An arginine on a helix, with a phenylalanine right beside it, was the most distinctive feature of this site on an asparaginase from the DPANN group. The binder was an 88-residue miniprotein. All structures and binding effects here came from computation, not experiment.

Target sequence: MAIRIFVTGGTIDSVDYKSEEEAPKDASSAIPKLLRDARVSVECNVDVVFFKDSRFVNNSDRGILLQKCRECKEERIVVTHGSITMADTAAHLGNAKLEKTVVLMGAITPAKKENSDAQFNIGFAIAAVQFLPKGVYIAMNGRVFAWNNVRKNIKTGYFEETK

Starting binder: DFEIIYDDKSSEELKKLIEEGKLKVEGVVKEYQYVAIIDLETGERIQMSKEENEDDDYIIPEYDEEKDELKVILKYKGKKYKFRIKEK

At the start, that arginine, the target's Arg55, lay against binder Tyr34 and Met48 and shared backbone-mediated hydrogen bonds with binder Tyr32 and Gln47. Each candidate was built from, and compared with, the best design so far, called the incumbent.

## Candidate 1: Y32L + R45I

Y32L + R45I was predicted to impair binding. The binder's loop residue Tyr32 had rested against target Tyr17 and Ile84, while Arg45, on its fourth strand, had formed a salt bridge with target Asp88. No reliable complex emerged, so losing the ring, the charge or both could have been responsible.

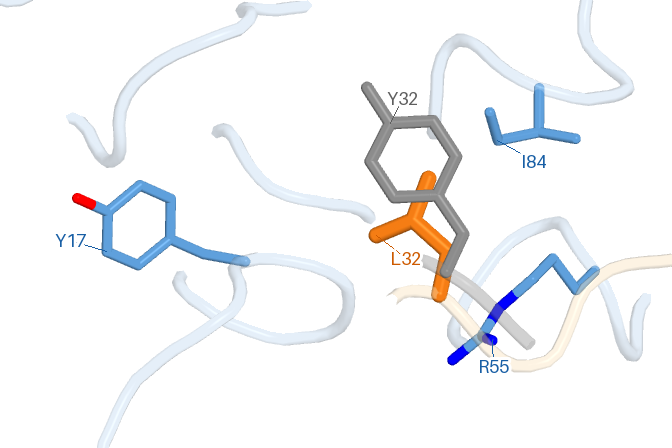
Y32L is shown near target Tyr17, Arg55 and Ile84, with the old side chain gray, the new one orange and target residues blue. These views use one predicted model apiece and draw its polar contacts as dashes; the text follows the consensus of the predictions, so the two can differ.

## Candidate 2: Q33F + R45Q

Q33F + R45Q underperformed in silico. Binder Gln33, on the third strand, had only grazed target Arg55. The model could not place this candidate with confidence, but a neutral glutamine at 45 could not have kept the salt bridge, and the bulky phenylalanine may have added a cost.

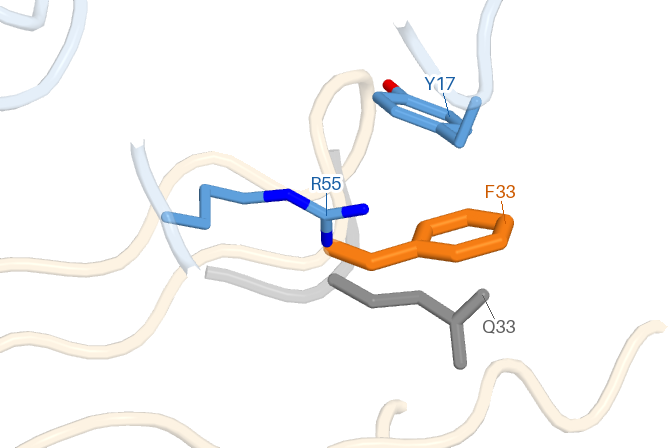
Q33F is shown beside target Tyr17 and Arg55.

## Candidate 3: R45K + M48L

R45K + M48L was predicted to improve binding and became the incumbent. Lysine preserved the salt bridge to target Asp88. In the binder's loop, Met48 had touched target Arg55, whereas leucine reached both Arg55 and Phe56. Its branched hydrocarbon plausibly suited the arginine's nonpolar stem and the neighboring ring, although neither replacement was tested alone.

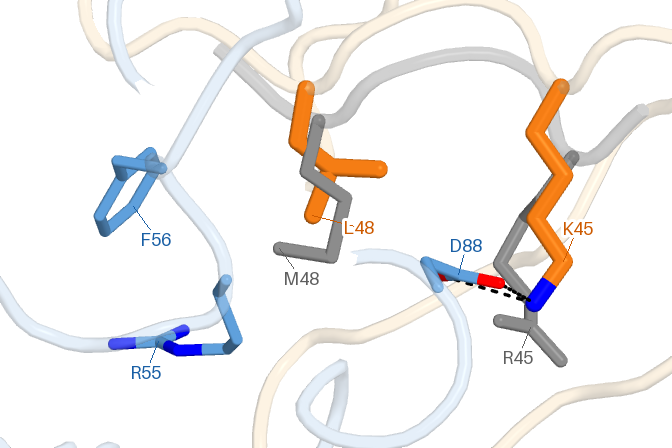
M48L and R45K appear with target Arg55, Phe56 and Asp88.

## Candidate 4: D1N + K45R

With D1N + K45R, the design was less likely to bind, by the model. The binder's N-terminal Asp1 had been in marginal contact with target Lys155, and its Lys45 had paired with target Asp88. No dependable binding arrangement was found. Since arginine had made that same salt bridge in the starting design, the contacts left this result unexplained.

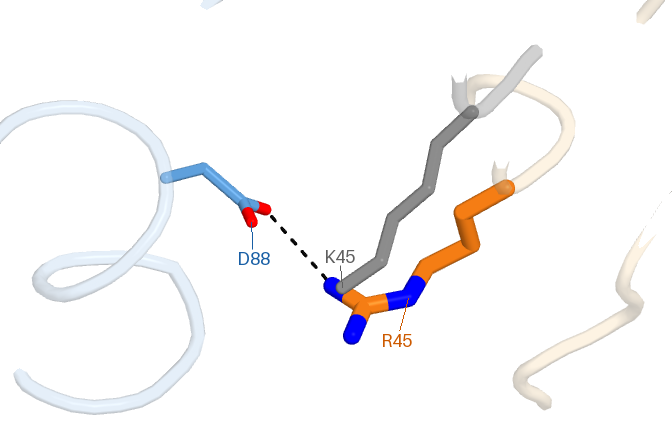
K45R is shown with target Asp88.

## Candidate 5: V29Q + Y34M

V29Q + Y34M was expected to hurt badly. On the binder's second and third strands, Val29 had leaned on target Ile154, and Tyr34 on target Arg55 and Ile84. The new complex was too uncertain to read. Either a polar amide facing an isoleucine or a flexible chain replacing a broad ring could have weakened the packing.

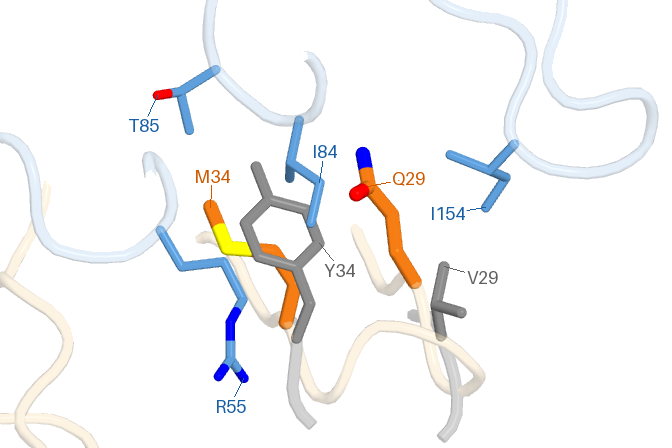
Y34M and V29Q appear among target Arg55, Ile84, Thr85 and Ile154.

## Candidate 6: K45N + Q47F

K45N + Q47F was predicted to diminish binding sharply. In the starting design, the binder's loop residue Gln47 had hydrogen-bonded to the backbone of target Arg55 and Val57 and touched Asn58. A phenylalanine side chain could not make those bonds, nor could asparagine supply a charge for target Asp88. Without a trustworthy structure, both remained suspects.

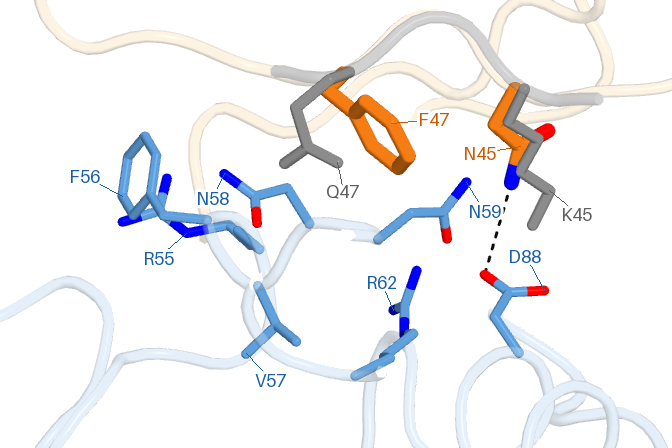
Q47F and K45N are shown with target residues including Arg55, Val57, Asn58 and Asp88.

## Candidate 7: K45H

K45H made the design far less likely to bind, by the model. Binder Lys45 had bridged to target Asp88, and with histidine no convincing complex was obtained. Histidine is shorter and mostly uncharged at neutral pH, so this single replacement suggested that the position needed a positive charge with enough reach.

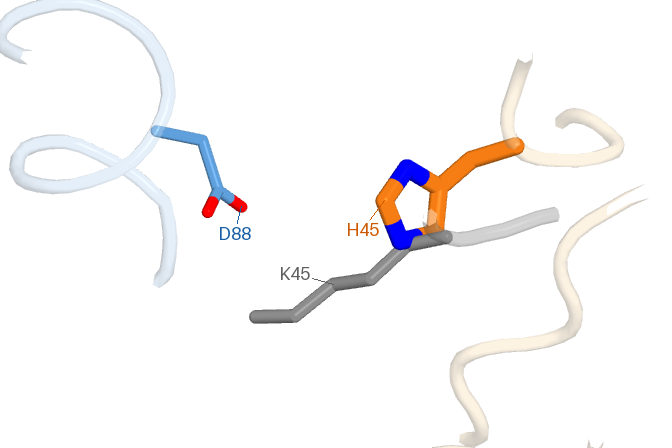
K45H appears next to target Asp88.

## Candidate 8: E31F + L48Y

E31F + L48Y underperformed heavily in silico. The binder's loop residue Glu31 had touched and hydrogen-bonded to target Tyr17, while Leu48 had covered target Arg55 and Phe56. Phenylalanine removed a hydrogen-bond acceptor and tyrosine may have been too bulky, but the binder's placement was too doubtful to check either idea.

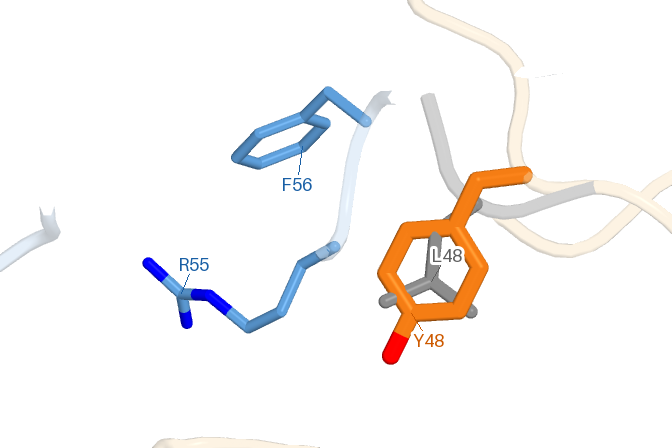
L48Y is shown against target Arg55 and Phe56.

## Candidate 9: V29D + Q33V

V29D + Q33V was predicted to boost binding and was carried forward. Binder Asp29 still lay against target Ile154, so that contact did not require a hydrophobic residue. Binder Val33 kept the backbone hydrogen bond that Gln33 made to target Arg55 in the incumbent, and added packing against target Tyr17. Valine's preference for strands may also have helped.

Elsewhere, binder Glu31 and Tyr32 let go of target Tyr17. Glu31 instead formed a salt bridge with target Lys18, and binder Asp1 gained one with target Lys155. The benefit could not be assigned to either replacement.

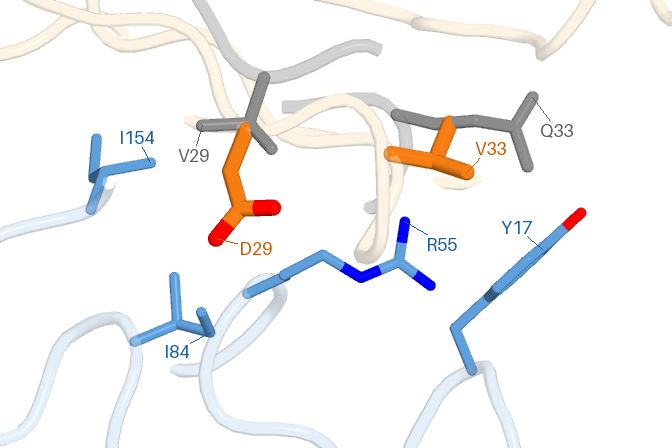
Q33V and V29D appear with target Tyr17, Arg55, Ile84 and Ile154.

## Candidate 10: Y32K + L48V

Y32K + L48V was expected to hurt. Binder Lys32 retained tyrosine's backbone bond to target Arg55 and its contact with Ile84, but no longer touched target Asp16 or Lys18. The shorter Val48 held target Phe56 but missed Arg55, and binder Val33 lost target Tyr17. Thinner packing was the likely cause.

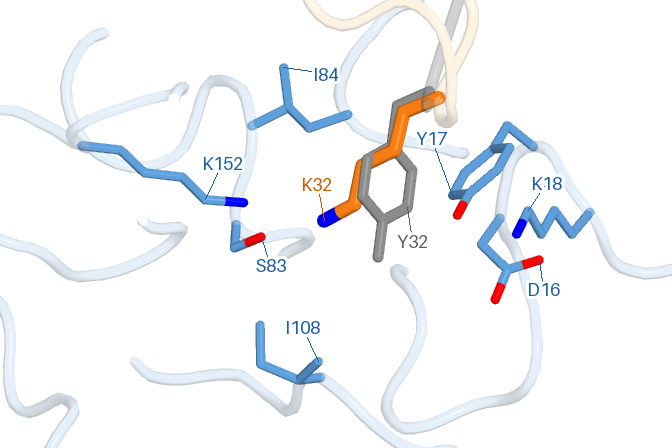
Y32K is shown with target residues including Asp16, Tyr17, Lys18 and Ile84.

## Candidate 11: D29Q + L48I

D29Q + L48I was predicted to impair binding severely. Binder Gln29 stayed on target Ile154, but Ile48 kept only target Phe56 and lost Arg55. Like valine, isoleucine branches close to the backbone, which may have prevented it from spanning both. Binder Glu31 and Tyr32 also came away from target Lys18, breaking a salt bridge, so position 48 was not necessarily the whole explanation.

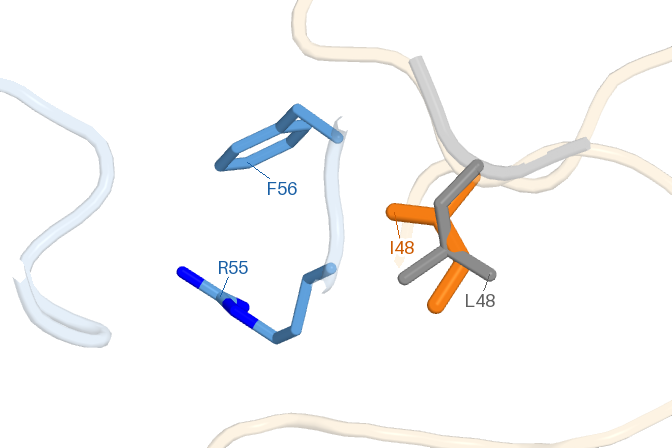
L48I appears beside target Arg55 and Phe56.

## Candidate 12: V28I + S49V

V28I + S49V outperformed the incumbent in silico and took its place. Before and after, binder position 28 on the second strand only brushed target Ile154, and loop position 49 only brushed target Phe56. These contacts did not account for the gain.

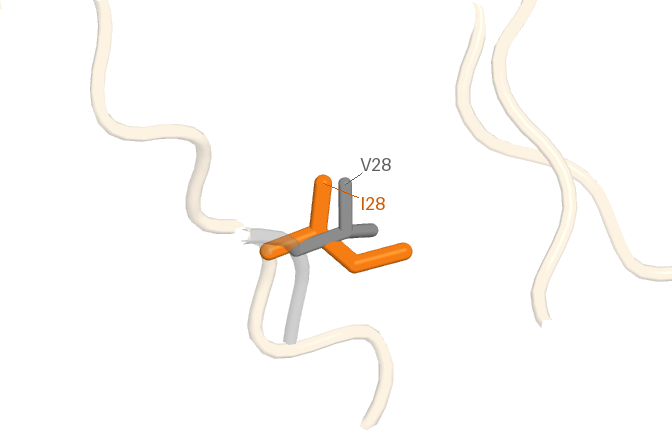
V28I is shown with no target residue near enough to be drawn.

## Candidate 13: Y32W

Y32W was expected to help, and it was kept. In the incumbent, binder Tyr32 had touched target Asp16 and Ile84 and made a backbone hydrogen bond to Arg55. Tryptophan gave up that bond but covered target Asp16, Lys18 and Ile84 together. Its larger ring presumably buried enough extra surface to outweigh the loss.

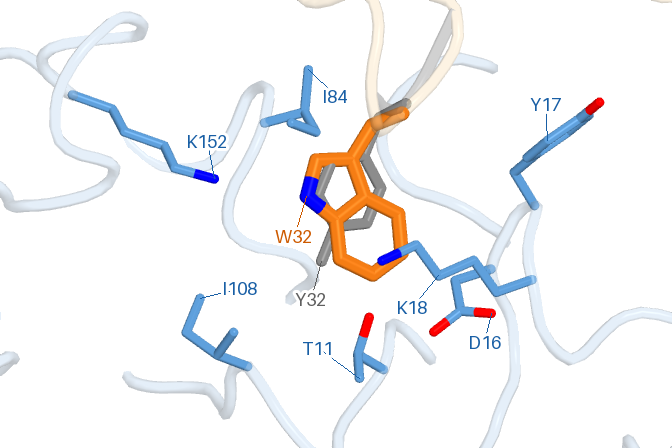
Y32W appears among target residues including Asp16, Lys18 and Ile84.

## Candidate 14: D29Y + W32Y

By the model, D29Y + W32Y was much less likely to bind. Binder Tyr29 reached target Ile84 as well as Ile154, while Tyr32 regained the backbone bond to target Arg55 but lost Asp16 and Lys18. Binder Glu31 also stopped packing against target Lys18.

Farther away, binder Gln47 traded its bond to target Val57 and its packing on Asn58 for a hydrogen bond to Asn58, and binder Glu44 gained one to target Asn59. The new contacts apparently did not make up for those lost.

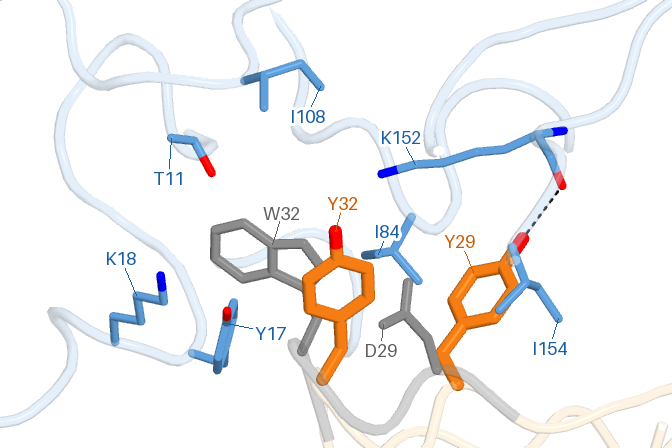
W32Y and D29Y are shown with target residues including Lys18, Ile84 and Ile154.

## Candidate 15: W32Q

W32Q was predicted to diminish binding greatly. Binder Gln32 kept target Ile84 and recovered the backbone bond to Arg55, but lost target Asp16 and Lys18. As a lone replacement, it supported the inference that broad ring packing mattered more here than that hydrogen bond.

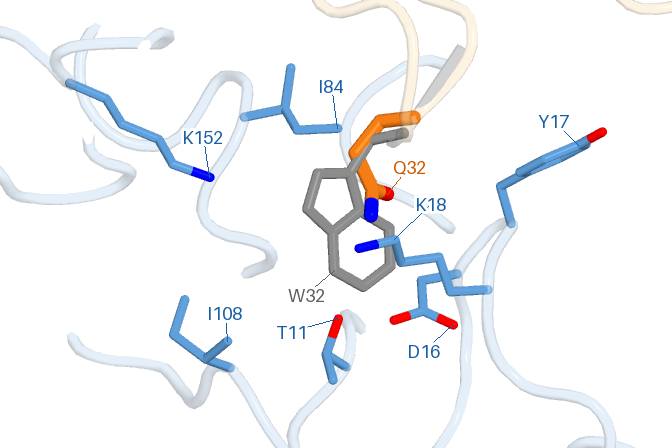
W32Q appears with target residues including Asp16, Lys18 and Ile84.

## What the target wants

The best design was candidate 13, which carried V28I + V29D + Y32W + Q33V + R45K + M48L + S49V. It far outperformed the starting binder in silico, and its interface was predicted with confidence.

Final binder: DFEIIYDDKSSEELKKLIEEGKLKVEGIDKEWVYVAIIDLETGEKIQLVKEENEDDDYIIPEYDEEKDELKVILKYKGKKYKFRIKEK

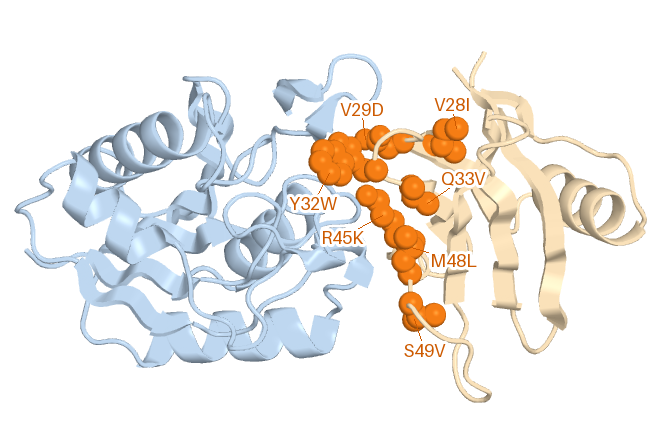
The whole final complex is shown with the target pale blue, the binder pale orange and side chains that differ from the start as orange spheres.

The predictions most clearly favored a large aromatic at binder position 32, with tryptophan spanning target Asp16, Lys18 and Ile84, and a long, positive side chain at 45, with lysine facing target Asp88. Single replacements supported both.

Paired replacements gave less certain guidance. They favored leucine at binder position 48 across target Arg55 and Phe56, tyrosine at 34 against target Arg55, Ile84 and Thr85, and glutamine at 47 to bond with the target's backbone. The preferred interface also placed binder Glu31 opposite target Lys18, Val33 on target Tyr17, Asp29 on target Ile154 and Lys50 on target Phe56.

By the model, the choices to avoid were an uncharged residue at binder position 45 and a smaller, nonaromatic one at 32. More tentatively, they included valine, isoleucine or tyrosine at 48, and glutamine or tyrosine at 29.